The surface that this binder covers has two parts: an extended strand near the target's N-terminus, whose backbone is open to hydrogen bonding, and an adjacent helix with a largely nonpolar face. The target is a transcriptional regulator LacI/GalR-like sensor domain-containing protein from Brachyspira, and the binder is a 63-residue miniprotein.

Target sequence: MNRTLNKYKVDMTLKLANKEASEMAVRALADENNKNILLINSGNNNIITAKERSDGFNEAIRNDSNISGDIIFTNFNDWKSSYEILNQYKEKIKNYDAIISTSELITCAILKIFKNMSINIPQDIRLITFDTSPTFEALSISNISFSPSSMANKAIELLLTKSAEDNYTTEYIFLPKLRLLGSEKRN

Starting binder sequence: LDEILHYRADDGKLMRYRAKEIIDEGDYFKVTAIPLGEDDDSEEDVDLYVYATENSKIIVYIN

Folding the sequences together gives this model.
């Protein structure tokens, strides 16, 4: 039945607050006394979402004199590129207090590299990941995400709620959700 | 169920349906609905699949 599906784009946009997501992740790590924070960002600054994540990170670092931070880009969001770049920088990476990862593939590469180096999360280095999965939640990895189910709930609500009104919003800002599961805690 | 789905498609067409059933599938909603138009003889249900994409677009697939 689904072979012939007609796709229609609604003239309404859910704008994701990517800059705010990075700011929230930095603040959560800073609240746990992580002082030197590394953002490992998928893509590069020519990609709008990657730039927003970097800008939010840099602003949060700049606005708190007690913390410092650096950014590494993976350039591509695939396993081989993520693993090769992180493995190349593994000696530098291990000296940070905490890492913010902007994709599932980056997080998987971090977990593999740290296992090979006997680096424990959160005991040695703290971690917050963008995106979530059942695996990351089972591993108690703290995350900040724009969940597909939450976005679907908002989408159906918008299509139903405003159908009869003269006030028609073409843009809605959707905030991320931060879940602190323990990988951010410095003990 | 008497809720109305109402949206403007990117080609400018106003789309309206009366929802008969709305099912939460987690990452999207499946809506069984009757198209609303001038033809009273339309008895054929359609399935709508409502979700948002990576670029924050609301998308409706119609079967």
């Amino acid at each position: 039945m689904n072979r012939t599906l007609n796709k229609y784009k609604v003239d309404m946009t859910l704008k994701l607050a990517n800059k705010e997501a990075s700011e929230m992740a930095v603040r959560a790590l800073a609240d746990e006394n992580n002082k030197n924070i590394l953002l490992i960002n998928s893509g590069n600054n020519n990609i709008i979402t990657a730039k927003e994540r970097s800008d939010g990170f840099n602003e949060a670092i700049r606005n708190d004199s007690n913390i410092s931070g650096d950014i590494i880009f993976t350039n591509f969001n695939d396993w081989k590129s993520s693993y090769e770049i992180l493995n190349q920088y593994k000696e530098k990476i291990k000296n940070y207090d905490a890492i913010i990862s902007t994709s599932e593939l980056i997080t998987c590469a971090i977990l593999k590299i740290f296992k090979n180096m006997s680096i424990n999360i959160p005991q040695d280095i703290r971690l917050i990941t963008f995106d979530t999965s059942p695996t990351f939640e089972a591993l108690s990895i703290s995350n900040i995400s724009f969940s597909p189910s939450s976005m679907a709930n908002k989408a159906i609500e918008l299509l139903l709620t405003k159908s009869a009104e003269d006030n028609y919003t073409t843009e809605y800002i959707f905030l991320p959700k931060l879940r602190l599961l323990g990988s951010e805690k410095r003990n | 169920l008497d809720e109305i789905l109402h949206y403007r498609a990117d080609d400018g067409k106003l789309m309206r349906y009366r929802a008969k059933e709305i099912i939460d599938e987690g990452d999207y909603f499946k809506v069984t609905a009757i198209p609303l138009g001038e033809d009273d003889d339309s008895e054929e249900d359609v399935d709508l699949y409502v979700y948002a994409t990576e670029n924050s677009k609301i998308i409706v697939y119609i079967n």

All structures and binding outcomes here are computed predictions, not laboratory measurements. Each mutant is made from, and compared with, the best design so far, called the template.

## Mutant 1: I62E

Ile62, in the binder's fifth strand, forms a backbone hydrogen bond with target Asn6 and rests against target Tyr8. With I62E, predicted affinity decreases relative to the template, which is retained. The mutant cannot be placed reliably on the target. Trading a nonpolar contact for a charged group may be costly in this background.

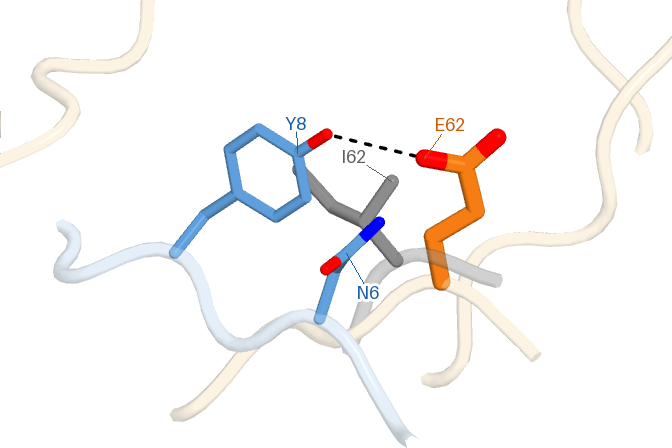
The I62E replacement beside target Asn6 and Tyr8, with the old side chain in gray, the new one in orange and target residues in blue. Throughout, dashed lines are the polar contacts of just the one model drawn; the discussion ignores those that don't recur across predictions.

## Mutant 2: R8H

Arg8, in the binder's first strand, pairs its backbone with that of target Asp11. Following R8H, the complex is predicted to be less stable, so arginine stays. No dependable structure emerges, and the original contact does not explain the loss, since histidine offers the same backbone groups.

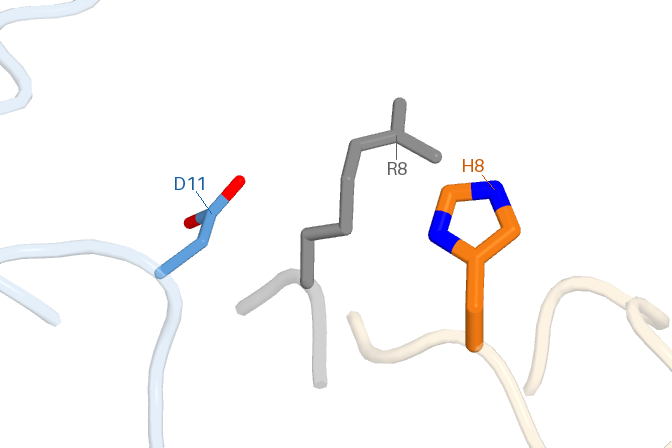
R8H laid onto the template's pose, near target Asp11.

## Mutant 3: L5I and F29Y

Binder Leu5, in the first strand, touches target Leu160, while binder Phe29, in the third, lies against Ala152, Asn153 and Ile156 of the target helix. Together, L5I and F29Y hurt predicted binding, and neither is kept. The binder's position becomes uncertain. Either altered branching or the added hydroxyl could disturb packing on the helix.

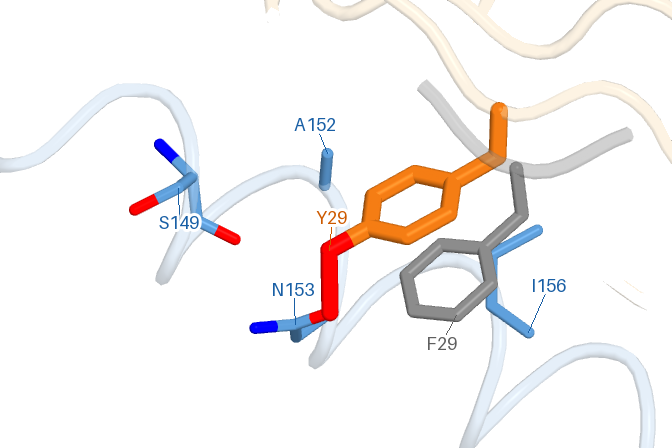
F29Y with target Ser149, Ala152, Asn153 and Ile156.

## Mutant 4: Y61I

Tyr61, in the binder's fifth strand, contacts target Leu5 and Lys7. In the Y61I mutant, the binder's modelled hold on the target is stronger, and this becomes the template. Isoleucine touches the same two residues. Its β-branched side chain favors strand geometry, so it may steady this segment while still offering a nonpolar surface to the leucine and to the lysine's hydrocarbon stem.

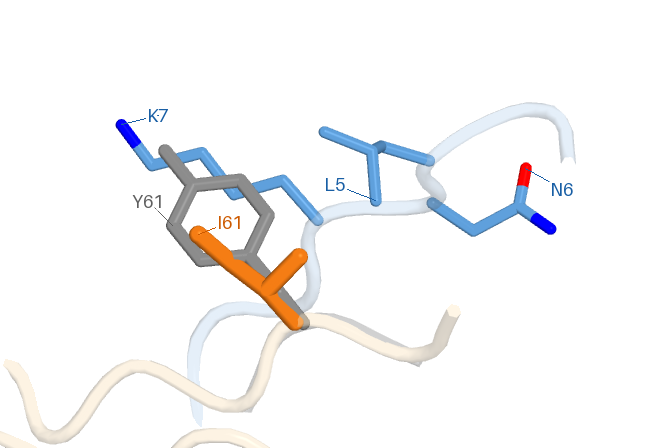
Y61I with target Leu5, Asn6 and Lys7.

## Mutant 5: F29S

F29S puts a small polar side chain in place of the binder ring that covers target Ala152, Asn153 and Ile156. The predicted grip is far looser than before, and Phe29 remains. Although the mutant has no trustworthy pose, a likely reason is that serine is too short to cover this patch of helix.

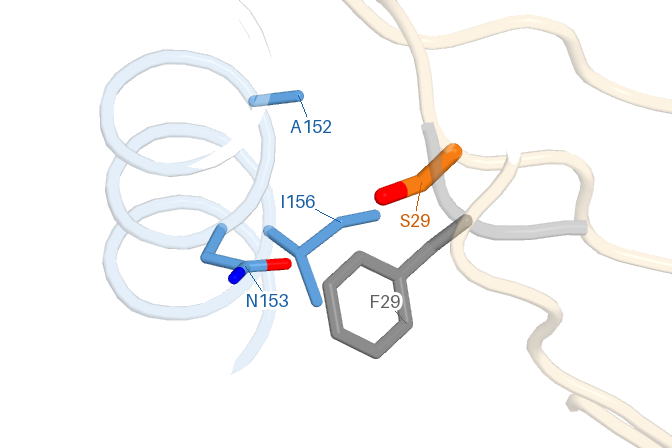
F29S with target Ala152, Asn153 and Ile156.

## Mutant 6: I61E

I61E replaces the binder isoleucine that now meets target Leu5 and Lys7. Against the template, computed binding is judged far worse, so Ile61 stays. The new contacts cannot be assigned with confidence. Glutamate is a poorer strand former and a poorer partner for leucine than either isoleucine or tyrosine, which probably outweighs any attraction to the lysine.

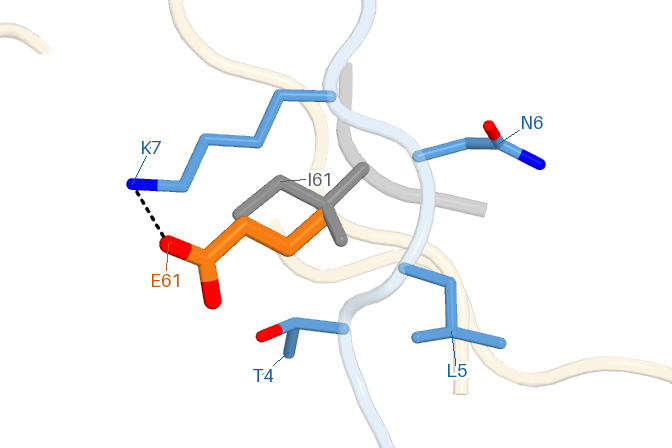
I61E with target Thr4, Leu5, Asn6 and Lys7.

## Mutant 7: A52T

Ala52, in the binder's fourth strand, sits against target Met151. With A52T, predicted affinity falls steeply relative to the template, and the replacement is dropped. No bound arrangement is convincing. The space beside the helix may admit a methyl group but not threonine's larger, partly polar branch.

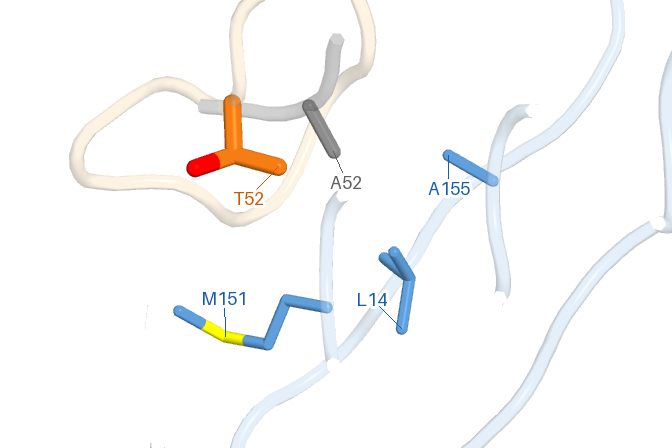
A52T with target Leu14, Met151 and Ala155.

## Mutant 8: S56D and I59V

Both positions lie in the binder's fifth strand. Ser56 touches target Leu14 and hydrogen-bonds to its backbone through both main chain and side chain, while Ile59 contacts target Lys7 and Lys9. Following S56D and I59V, the modelled complex is far less stable, and the template stands. Its geometry is unresolved. Aspartate may fit badly beside the leucine, or valine may cover the lysines less well, but the pair does not separate these effects.

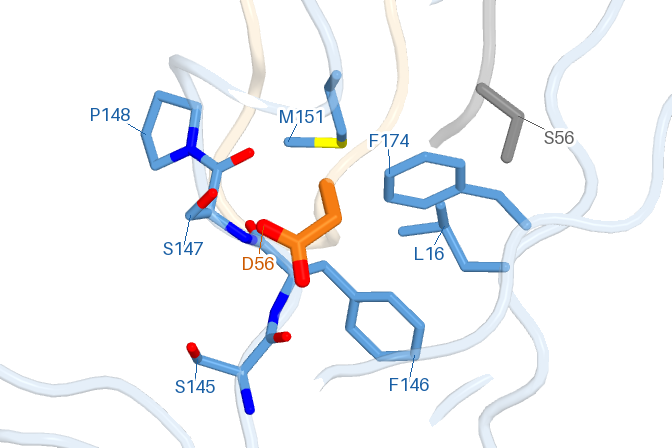
S56D laid onto the template's pose, with target residues including Leu16, Phe146, Pro148 and Met151.

## Mutant 9: S56G

S56G removes the binder side chain that touches target Leu14 and bonds to its backbone. The replacement greatly helps predicted binding and joins Y61I in the template. Gly56 keeps only the main-chain hydrogen bond with target Leu14, so added contact at this position cannot explain the gain. Glycine may relieve crowding or allow a backbone conformation that pairs better with the target.

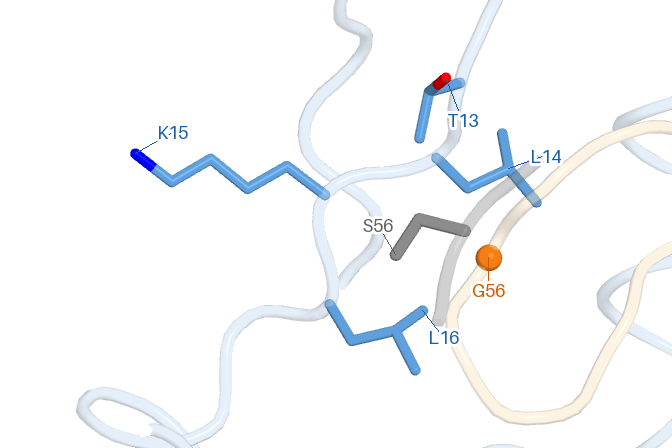
S56G with target Thr13, Leu14, Lys15 and Leu16.

## Mutant 10: R8H and F29I

In the template, binder Arg8 both touches and pairs with target Asp11, and binder Phe29 covers target Ala152, Asn153 and Ile156. In the mutant carrying R8H and F29I, the predicted hold is much weaker, and neither replacement is carried forward.

His8 keeps the backbone bond to target Asp11 and gains packing and a hydrogen bond with target Tyr168, while Ile29 fails to reach target Asn153. Elsewhere, binder His6 loses its backbone bond to target Leu159, and binder Leu14 and Ile22 part from target Ala164 and Leu160, respectively. This suggests that the binder sits less well at the end of the helix, through either replacement or both.

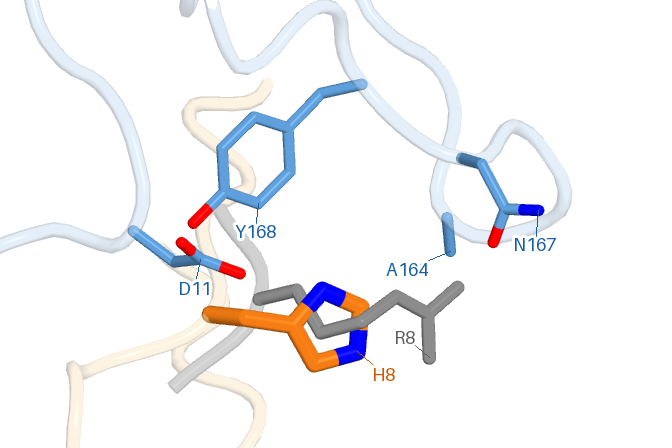
R8H with target Asp11, Ala164, Asn167 and Tyr168.

## Mutant 11: F29Y and K57A

F29Y adds a hydroxyl to the binder ring on the target helix, and K57A removes a fifth-strand positive charge that lies close to target Lys9. The computed grip is much looser than before, so the template is unchanged. The mutant finds no well-defined pose. Any relief of charge repulsion appears insufficient. Both Tyr29 mutants fare poorly, which casts suspicion on tyrosine, although neither tests it alone.

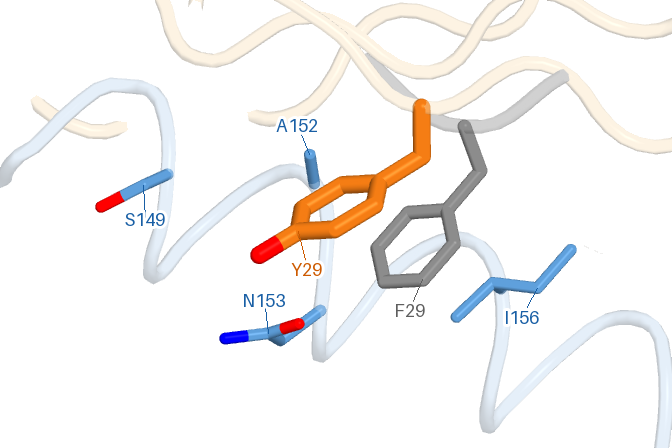
F29Y laid onto the template's pose, with target Ser149, Ala152, Asn153 and Ile156.

## Mutant 12: D10Q and D27E

These replacements alter two binder loop residues: Asp10, which touches target Lys9, and Asp27, which touches target Pro148. Predicted binding is judged about equivalent to the template's, and neither is adopted. Both contacts persist, and Gln10 adds a backbone hydrogen bond with target Lys9. The loops seem tolerant of these polar exchanges, though opposing effects could also cancel.

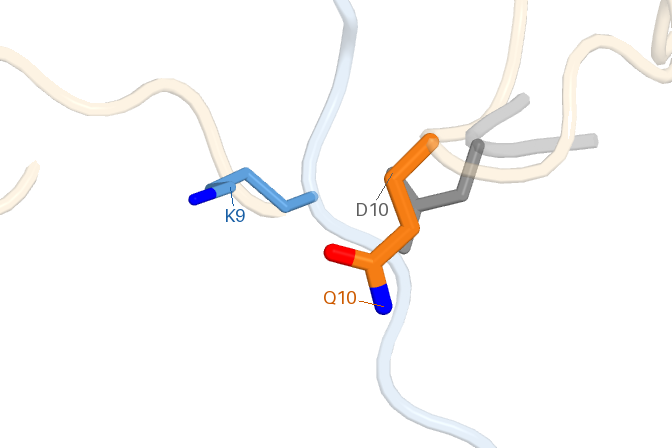
D10Q beside target Lys9.

## Mutant 13: I58L

Ile58, in the binder's fifth strand, pairs its backbone with target Val10 and nestles among target Val10, Met12, Leu14 and Ala155, where strand and helix meet. With I58L, predicted affinity drops sharply, and isoleucine is retained.

Leucine reaches the same residues but loses the backbone bond. New contacts, from binder Glu3 to target Leu160 and from binder Lys57 to target Thr13, evidently do not compensate. Isoleucine's β-branched shape probably lets it fill the pocket while keeping the strands paired.

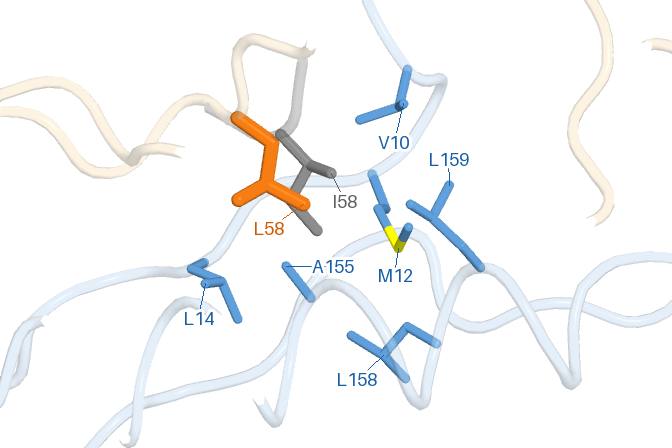
I58L among target Val10, Met12, Leu14, Ala155, Leu158 and Leu159.

## Mutant 14: D10Q and I62E

Binder Asp10 touches target Lys9, and binder Ile62 pairs with target Asn6 while leaning on target Tyr8. Following D10Q and I62E, the complex is predicted to be more stable, and both enter the template.

Gln10 forms a backbone bond with target Lys9 and contacts both that residue and target Asp11. Glu62 keeps its backbone bond but leaves target Tyr8, and binder Ile61 no longer touches target Lys7. I62E was unfavorable alone in the starting design, and D10Q belonged to a neutral pair. Their effects thus appear to depend on the surrounding sequence, and neither can take sole credit.

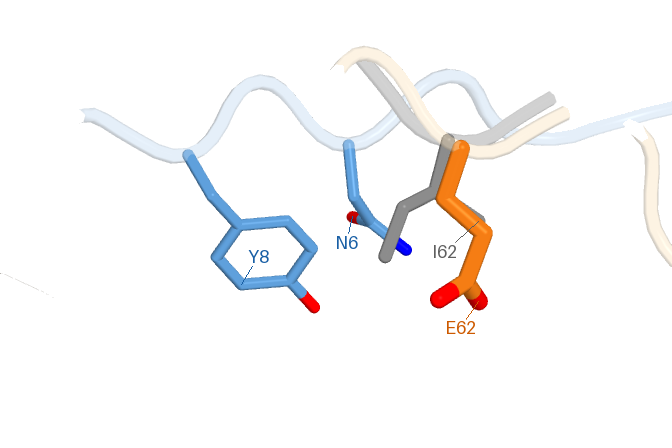
I62E with target Asn6 and Tyr8.

## Mutant 15: H6Q and V60Y

His6, in the binder's first strand, pairs with the backbone of target Leu159. It also lies against target Lys162 and Ser163 and hydrogen-bonds to their backbones. Binder Val60, in the fifth strand, pairs with target Tyr8. H6Q and V60Y together severely hurt predicted binding and are discarded. The bound structure is uncertain: glutamine may not reproduce histidine's fit beyond the helix, or tyrosine may crowd the paired strands.

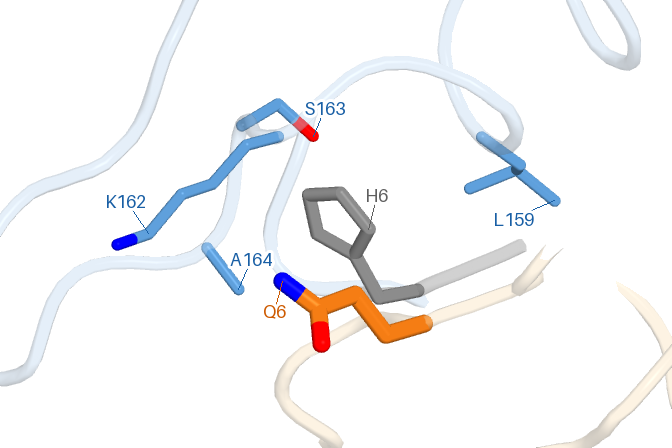
H6Q with target Leu159, Lys162, Ser163 and Ala164.

## Mutant 16: L5I and F29K

Binder Leu5 now contacts target Leu159 and Leu160, and binder Phe29 still covers target Ala152, Asn153 and Ile156. With L5I and F29K, the modelled hold is essentially unchanged, and the template is kept.

Both new side chains preserve these contacts, and Lys29 adds a hydrogen bond to target Asn153. Binder Ala9 and Glu62 gain contact with target Tyr8, while binder His6 loses its packing against target Ser163. Lysine's long hydrocarbon stem may stand in for the ring, suggesting that reach matters more here than aromaticity.

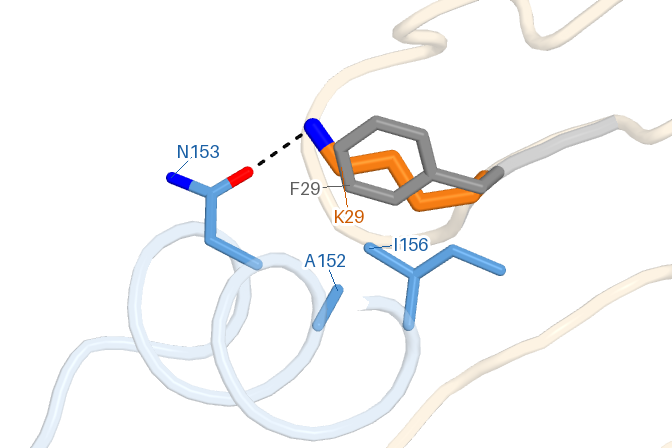
F29K with target Ala152, Asn153 and Ile156.

## Mutant 17: L5W

L5W puts a bulky indole where the binder's leucine meets target Leu159 and Leu160. The predicted grip is far looser than before, so leucine stays. No reliable placement is obtained. Tryptophan is probably too large for a site that accommodates leucine or isoleucine.

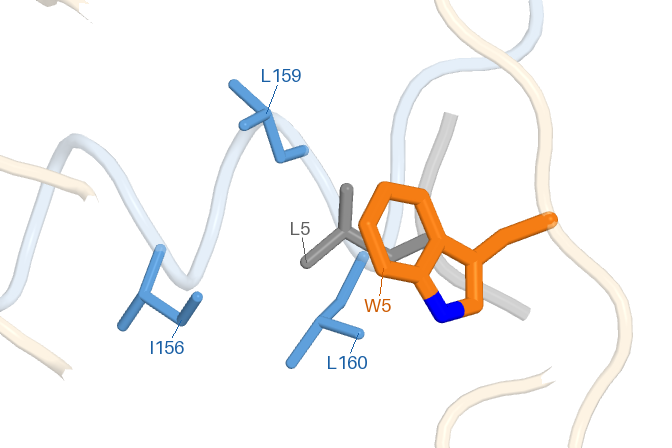
L5W laid onto the template's pose, with target Ile156, Leu159 and Leu160.

## The resulting design

The best design overall is mutant 14, which carries D10Q, S56G, Y61I and I62E and is predicted to bind far better than the starting design.

Final binder sequence: LDEILHYRAQDGKLMRYRAKEIIDEGDYFKVTAIPLGEDDDSEEDVDLYVYATENGKIIVIEN

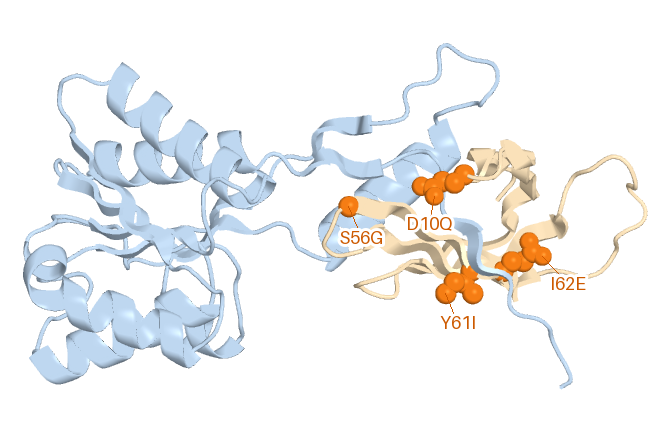
The final complex, with the target in pale blue, the binder in pale orange and side chains that differ from the start as orange spheres.

The predictions favor a binder that pairs its backbone with the target's N-terminal segment, from Asn6 to Leu14, through binder positions 8, 10, 56, 58, 60 and 62. In the binder's fifth strand they prefer glycine at 56, isoleucine at 58 for the nonpolar pocket, and isoleucine at 61 against target Leu5. Arginine is preferred to histidine at binder position 8, and Gln10 and Glu62 are favored as a pair.

Against the target helix, the predictions favor binder side chains of matching size: a medium aliphatic residue at 5, alanine at 52, and at 29 one that spans target Ala152, Asn153 and Ile156. Phenylalanine does this, as does lysine when accompanied by Ile5. Binder His6 supplies hydrogen bonds at the end of the helix, although its replacement was never tested alone.

The clearest things to avoid in the binder are tryptophan at 5, serine at 29, threonine at 52, leucine at 58 and glutamate at 61. Tyrosine or isoleucine at 29 and aspartate at 56 are suspect only from double mutants. Throughout, predicted binding appears to depend more on intact backbone pairing and close side-chain fit than on simply adding contacts.